Client: The target is a type II toxin-antitoxin system mRNA interferase toxin, RelE/StbE family, from Hyphomicrobiales.

Target sequence: MPTRTRTAVYPCATSGKSSALNISFTADALADLENIHGFISEHDRQSAQNTIARILQSIAMLEQFPLIGRPGRVRSTRELTIPGLPYFAVYRIASETEVDVIGVLHTRMIYPRQDH

Starting antibody Fv: VH: DVQLQESGPSLVKPSQTLSLTCSVTGDSITSDVWSWIRKFPGNRLEYMGYVSNAGRTYYNPSLKSRISITRDTSKNQYYLDLNSVTTEDTATYYCANLDEGYWGQGTLVTVSA VL: DIVLTQSPATLSVTPGNSVSLSCRASQSVSDRLHWYQQKSHESPRLLIKYASTLESGIPSRFRGRGRGTRFRLSINSVETEDFGMYFCQQTLSEPFTFGGGTKLEIK

Predicted complex (target, then binder):
Amino acid sequence: MPTRTRTAVYPCATSGKSSALNISFTADALADLENIHGFISEHDRQSAQNTIARILQSIAMLEQFPLIGRPGRVRSTRELTIPGLPYFAVYRIASETEVDVIGVLHTRMIYPRQDH
Amino acid sequence: DVQLQESGPSLVKPSQTLSLTCSVTGDSITSDVWSWIRKFPGNRLEYMGYVSNAGRTYYNPSLKSRISITRDTSKNQYYLDLNSVTTEDTATYYCANLDEGYWGQGTLVTVSA
Amino acid sequence: DIVLTQSPATLSVTPGNSVSLSCRASQSVSDRLHWYQQKSHESPRLLIKYASTLESGIPSRFRGRGRGTRFRLSINSVETEDFGMYFCQQTLSEPFTFGGGTKLEIK
């Protein structure tokens, strides 16, 4: 019963043994996911969990396709549109082995944030 | 006003290393992904590899580990080394930023005794 | 590797007529398919990105369509400057392969 590819809420790279990229989440990105879950859970917890799972499934593609996101609005970042959902992930290639997800934002939010 | 320009020798002997430089002006090579592509006689294009903003490299397996892509961020340049060349490596070599659609002018490298 | 097959290999057309060029992928590339024009002794010129988005400065007679495995580039009312080679490229999966090209030539 070894299931190395079973989905988890926050999967780490399952192919990290070879030259595949590992995916890390910043504290801000984790907070974004918690906020999305919390917002949707006010009306439907199952929908909230399904939404988070779909976001994480899309993000997991970055292990094999780190350039699938478009060049981001913030320098040195890329943006991955989450199919069928009004969200996008902001990420960067942080090293030869790591992709950092630095945010998960609603498509109607103002981005990037202004620093006054 | 981003410009890429390839430089290096136009003639290389078989078994030697083909070495090219791409000089980039108008943008920093630490902010994007920078590629090498070649075009063979007969109009076939081959994607060779890239170096990312963080220095991650990718090499086309078709080049069988003969390829190395490096960079010097202080000079805003990145480099192609192709080892153990044969006449089959005769091509026009381009550096490019594919996301933005910027290409260098191309440099023809002929591999001949 | 994802193989891109372009057809026809050569397309002869009288200026003023419209043409359509085909690119077929061996597996889905979603919308990660781009079109280039290359004239003799010039670098490739990006025409269409992400299957259908016209690059800045490219005339509106160029139009891209498709998703998945089947893509087309249309040129309405071909002009004399349009003759040359046309390549498709996918950027979904490394290596970012190119099609074999279609030569557009005057009839």

Consultant: All structures and binding outcomes here are computed, with no experiment behind them.

Client: Numbering each chain sequentially, with H: for heavy, L: for light and no prefix for the target, how does H:N53L/L:S93G change binding?

Consultant: It erodes predicted binding. In the parent, H:N53 in CDR-H2 grazes S76 and I93, while L:S93 in CDR-L3 rests against F65. The variant has no reliable pose, but glycine leaves no side chain for F65, which may contribute.

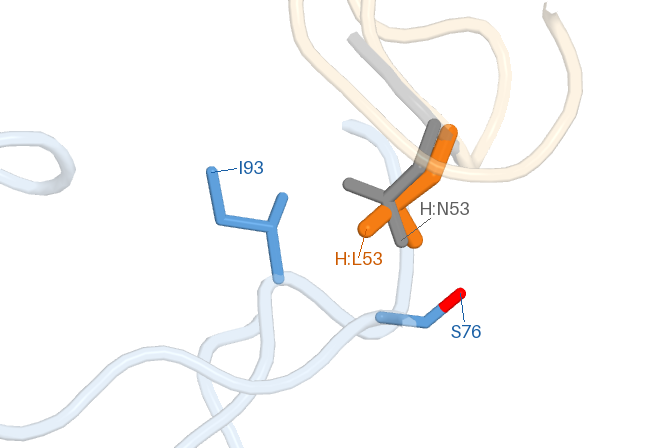
H:N53L near S76 and I93, overlaid on the parent's pose, with the old side chain gray, the new orange and target residues blue. These views use one predicted model apiece and draw its polar contacts as dashes; the description keeps to bonds found in a majority of the models.

Client: Does H:R56V/L:D31W lose or gain affinity?

Consultant: It loses a great deal of predicted affinity, and its placement is uncertain. H:R56 in CDR-H2 lies against L21, I93 and E96, which valine may be too short to span. Tryptophan also replaces a CDR-L1 acid just touching R70.

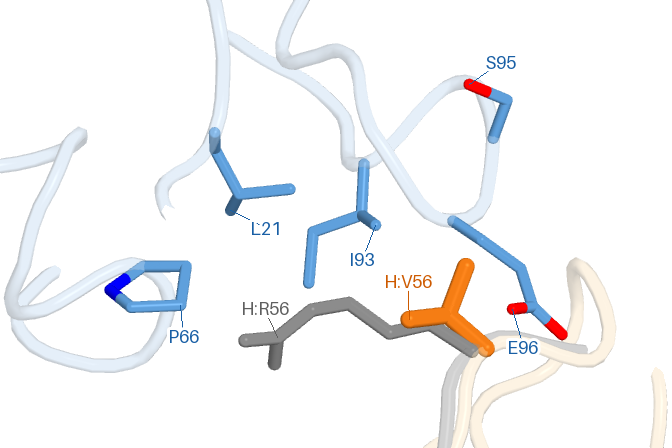
H:R56V overlaid on the parent's pose, near L21, I93 and E96.

Client: Is the antibody a worse binder after H:S31Q/L:L92F?

Consultant: No, it is predicted to bind better and becomes the parent. In CDR-H1, the longer H:Q31 keeps serine's contact with R75 and adds a hydrogen bond to S76. In CDR-L3, L:F92 covers F65 as well as I68, plausibly suiting that hydrophobic patch. The pose shifts, bringing a salt bridge between H:D32 and R75 and a hydrogen bond from H:R56 to the E96 backbone. Neither mutation can take sole credit.

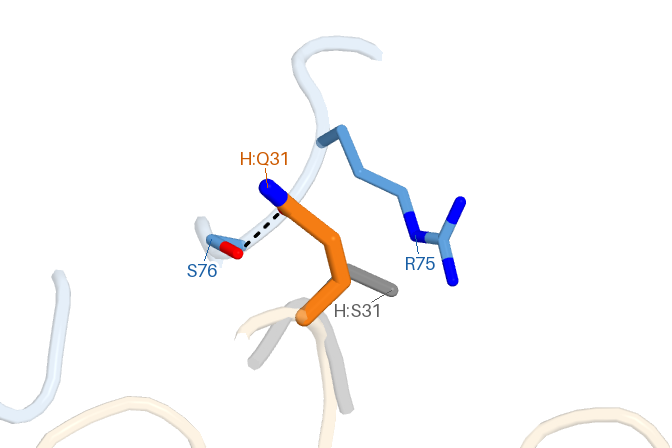
H:S31Q beside R75 and S76.

Client: What does H:Y50K do to binding?

Consultant: It sharply erodes predicted binding, leaving no dependable pose. H:Y50 in CDR-H2 packs against L67, so a charged amine probably fits poorly beside that hydrophobic side chain.

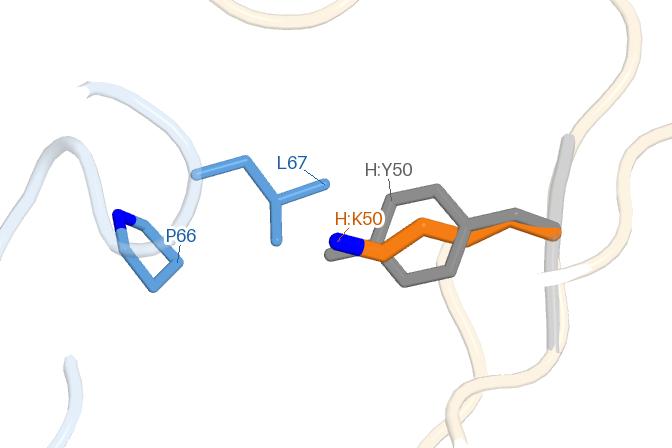
H:Y50K overlaid on the parent's pose, near P66 and L67.

Client: Does affinity rise or fall with L:Y50R/L:T91V?

Consultant: Predicted affinity falls steeply. L:Y50 in CDR-L2 lies against R70, and L:T91 in CDR-L3 brushes L67. The new contacts are uncertain, but arginine facing R70 could bring repulsion.

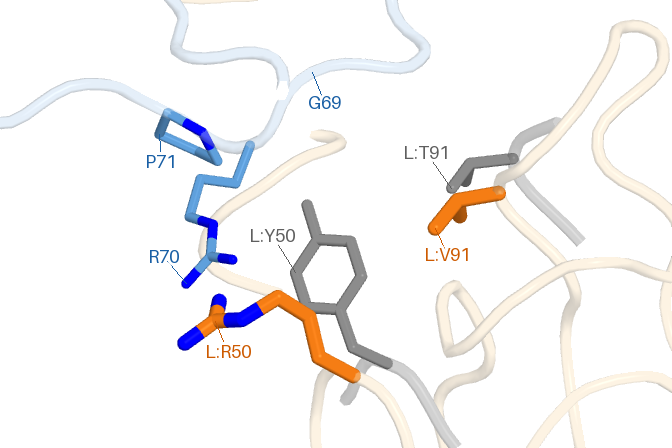
L:Y50R/L:T91V with G69, R70 and P71.

Client: Does H:Q31E/L:Y50N make a worse binder?

Consultant: Yes, far worse in the prediction, with no trustworthy pose. Glutamate might suit R75, but it cannot donate a hydrogen bond to S76 as glutamine can. Asparagine also removes the ring against R70, so either mutation could be responsible.

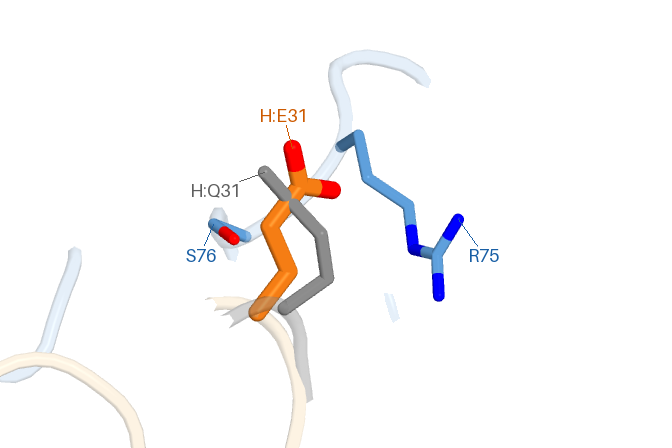
H:Q31E overlaid on the parent's pose, near R75 and S76.

Client: How does H:E100Y affect binding?

Consultant: It boosts predicted binding and is carried forward. H:E100 in CDR-H3 has no stable target contact, whereas tyrosine lightly touches P71 and R75 in a shifted pose. Such faint contacts don't fully explain the gain.

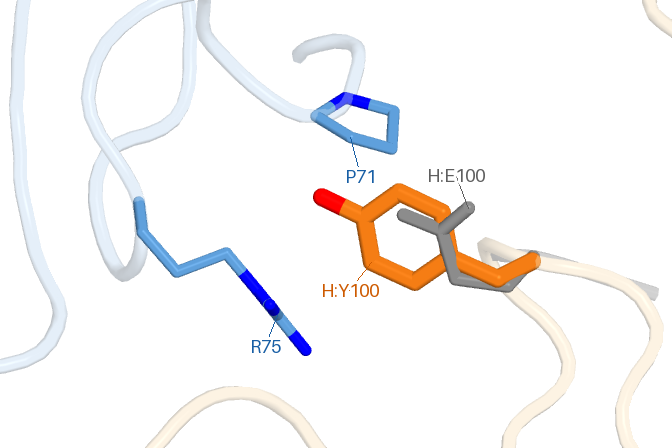
H:E100Y beside P71 and R75.

Client: Is affinity lost or gained with H:A54G/L:D31N?

Consultant: Much predicted affinity is lost, and the pose is unresolved. In this parent, H:A54 in CDR-H2 sits against A94 and S95, and L:D31 forms a salt bridge with R70. The mutations remove the methyl group and the charge that presumably support those contacts.

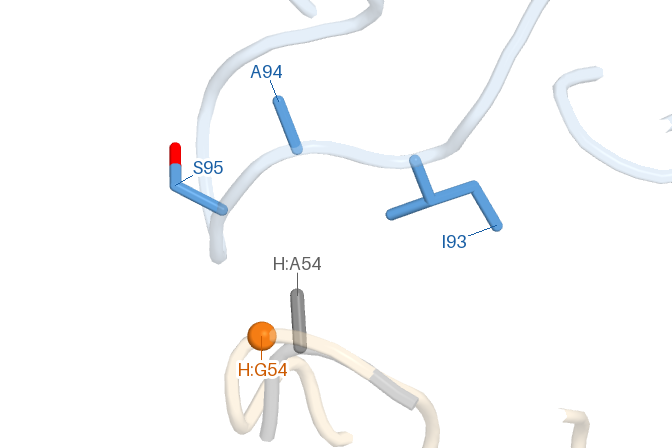
H:A54G overlaid on the parent's pose, near I93, A94 and S95.

Client: Is binding worse after H:V33L/L:Y50Q?

Consultant: Yes, it is predicted to be much worse, without a credible pose. H:V33 in CDR-H1 already meets L67, so leucine may crowd it. Glutamine, meanwhile, lacks the flat face that L:Y50 offers R70.

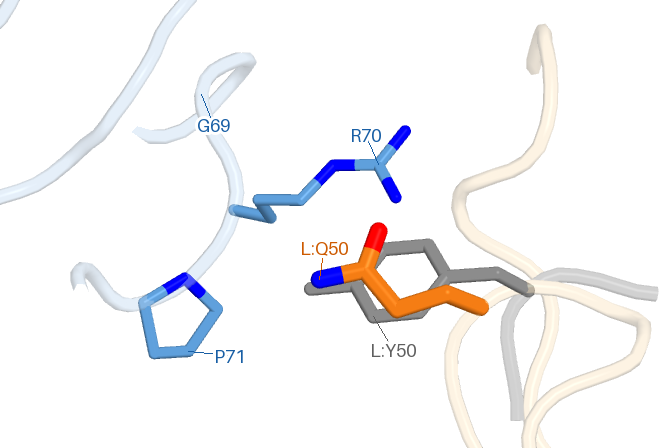
L:Y50Q with G69, R70 and P71.

Client: What happens to binding with H:Y50L/H:A54V?

Consultant: Predicted binding weakens, although H:Y100 settles against P71. H:L50 still contacts L67, while H:V54 keeps S95 but loses A94. Branched valine may fit this strand less snugly than alanine, or leucine may be an imperfect substitute for the ring.

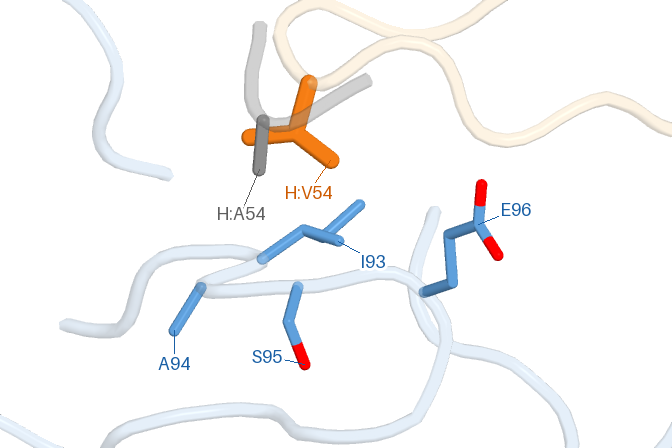
H:A54V beside I93, A94, S95 and E96.

Client: Does H:R56Y/L:Y50K lose or gain affinity?

Consultant: It loses heavily in predicted affinity and cannot be placed reliably. A rigid tyrosine may not follow arginine's path across L21, I93 and E96, and lysine puts a positive charge where the parent's ring meets R70.

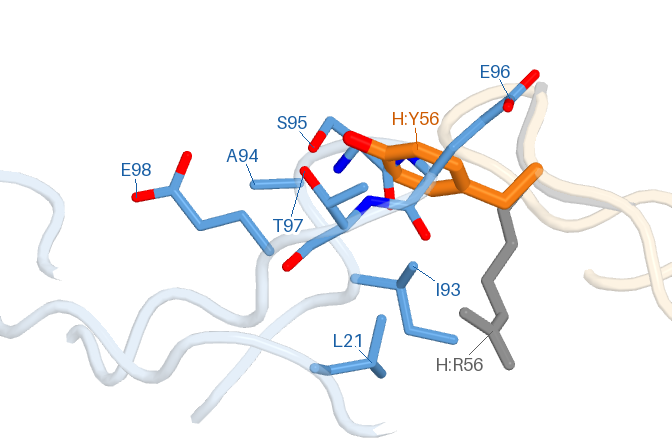
H:R56Y overlaid on the parent's pose, near L21, I93 and E96.

Client: Is H:R56S/L:R32G a worse binder than the parent?

Consultant: Yes, it is predicted to bind worse. H:S56 touches only E96, giving up L21, I93 and the backbone hydrogen bond. In CDR-L1, glycine relieves the like-charge clash of L:R32 with R70, but forfeits its packing on I68 and its hydrogen bond to that backbone. L:S93 also leaves F65. A new backbone hydrogen bond from H:Q31 to S76 and contact between L:Y50 and P71 apparently cannot compensate.

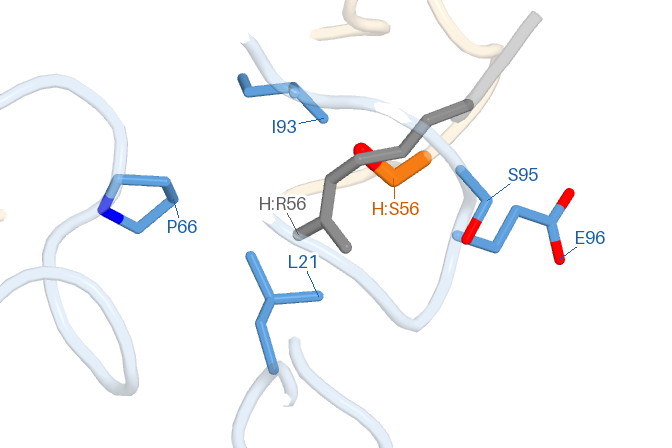
H:R56S with L21, P66, I93 and E96.

Client: How does H:D27Q/H:S52M change binding?

Consultant: It leaves predicted binding about as is, so the parent stays. In CDR-H1, H:Q27 trades a salt bridge with R75 for a hydrogen bond and packing. In CDR-H2, H:M52 reaches L67 and I93, where serine only skims I93. H:Y100 leans on P71 while H:Q31 loses R75, so gains and losses may cancel.

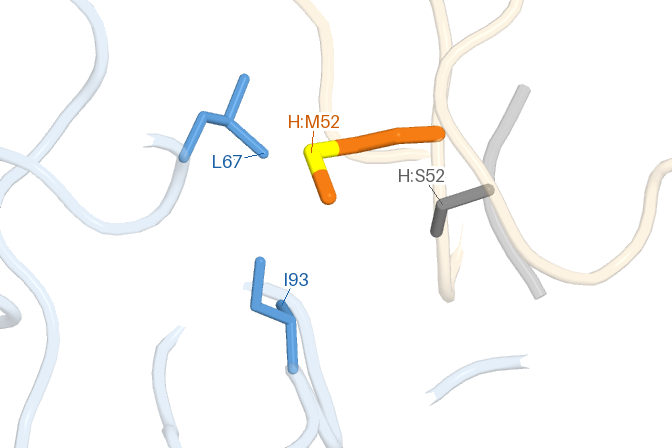
H:S52M beside L67 and I93.

Client: Does affinity go up or down with H:Y50H/L:S93D?

Consultant: Neither, as modelled, and this trial is not kept. L:D93 retains F65 and adds a salt bridge with K17, but H:H50 has a weaker hold on L67 than tyrosine. The pose shifts, bringing H:N53 against I93, H:Y58 against K17 and H:P61 against G16, while H:Q31 leaves R75. The new contacts may offset the losses.

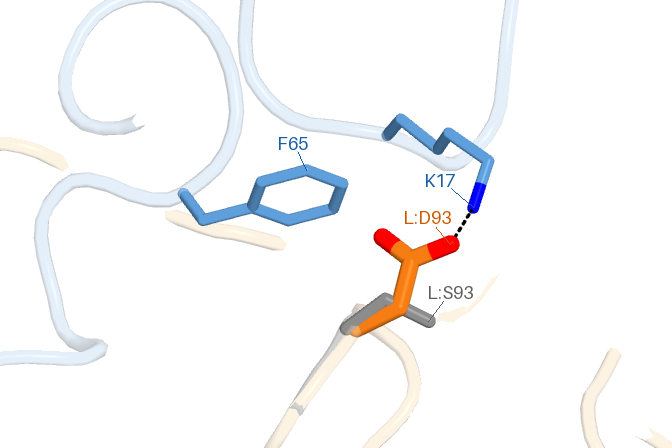
L:S93D near K17 and F65, with the old binder overlaid on the new pose.

Client: Does H:R56L/L:R32H leave a worse binder?

Consultant: No, it is predicted to bind better and becomes the parent, with a shifted pose. H:L56 gives up the hydrogen bond to the E96 backbone but still covers L21, I93 and E96, and adds P66. That mostly hydrophobic patch plausibly suits leucine. L:H32 loses packing on I68 but keeps the backbone hydrogen bond, without arginine's positive charge beside R70. Either mutation, or both, could account for the gain.

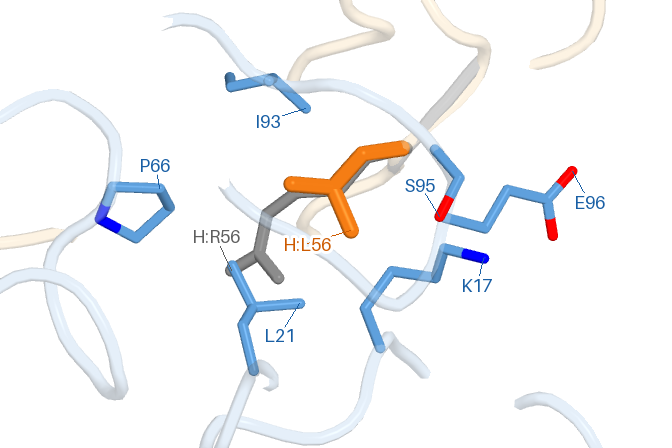
H:R56L near L21, P66, I93 and E96, with the old binder overlaid on the new pose.

Client: What is the effect of L:T91S?

Consultant: Predicted binding is essentially unchanged, and the parent stays. The pose shifts and threonine's slight touch on L67 disappears, suggesting that this contact matters little.

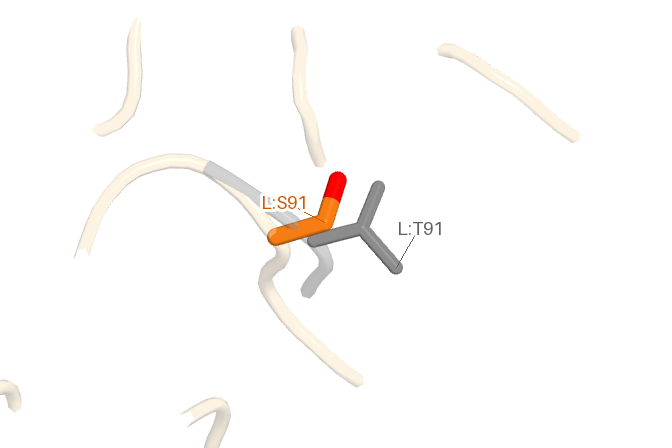
L:T91S, with no target residue close enough to be drawn.

Client: Which design is best overall?

Consultant: The one carrying H:S31Q/H:R56L/H:E100Y/L:R32H/L:L92F. It is predicted to bind far better than the start, though its interface is only moderately certain.

Final sequence: VH: DVQLQESGPSLVKPSQTLSLTCSVTGDSITQDVWSWIRKFPGNRLEYMGYVSNAGLTYYNPSLKSRISITRDTSKNQYYLDLNSVTTEDTATYYCANLDYGYWGQGTLVTVSA VL: DIVLTQSPATLSVTPGNSVSLSCRASQSVSDHLHWYQQKSHESPRLLIKYASTLESGIPSRFRGRGRGTRFRLSINSVETEDFGMYFCQQTFSEPFTFGGGTKLEIK

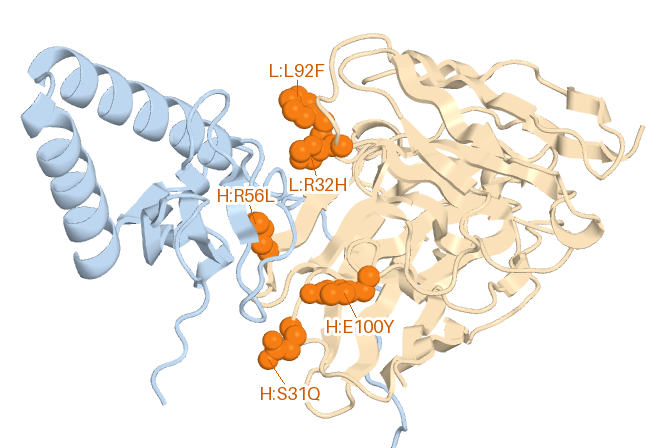
The whole final complex, with the target pale blue, the binder pale orange and side chains that differ from the start as orange spheres.

Client: What does this target want from a binder?

Consultant: The predictions favor hydrophobic cover for the loop from F65 to I68: H:V33, H:Y50 and L:F96 on L67, L:F92 on I68, and H:L56 bridging P66, L21 and I93. Small H:A54 fits against I93 and S95, and L:H32 hydrogen-bonds to the I68 backbone.

Around that core, they favor acids facing the target's arginines: H:D27 and H:D32 at R75, H:D99 at R78, and L:D31 at R70. H:Q31 and L:Y50 lie against R75 and R70 respectively, and H:Y100 helps for unclear reasons. Heavy framework contacts with R4, R6 and Y10 also appear, but no trial probes them.

The clearest thing to avoid is lysine at H:50. The predictions also disfavor replacing L:Y50, resizing H:A54, removing the acid at L:31, and putting valine, serine or tyrosine at H:56, though each of those comes only from paired mutations.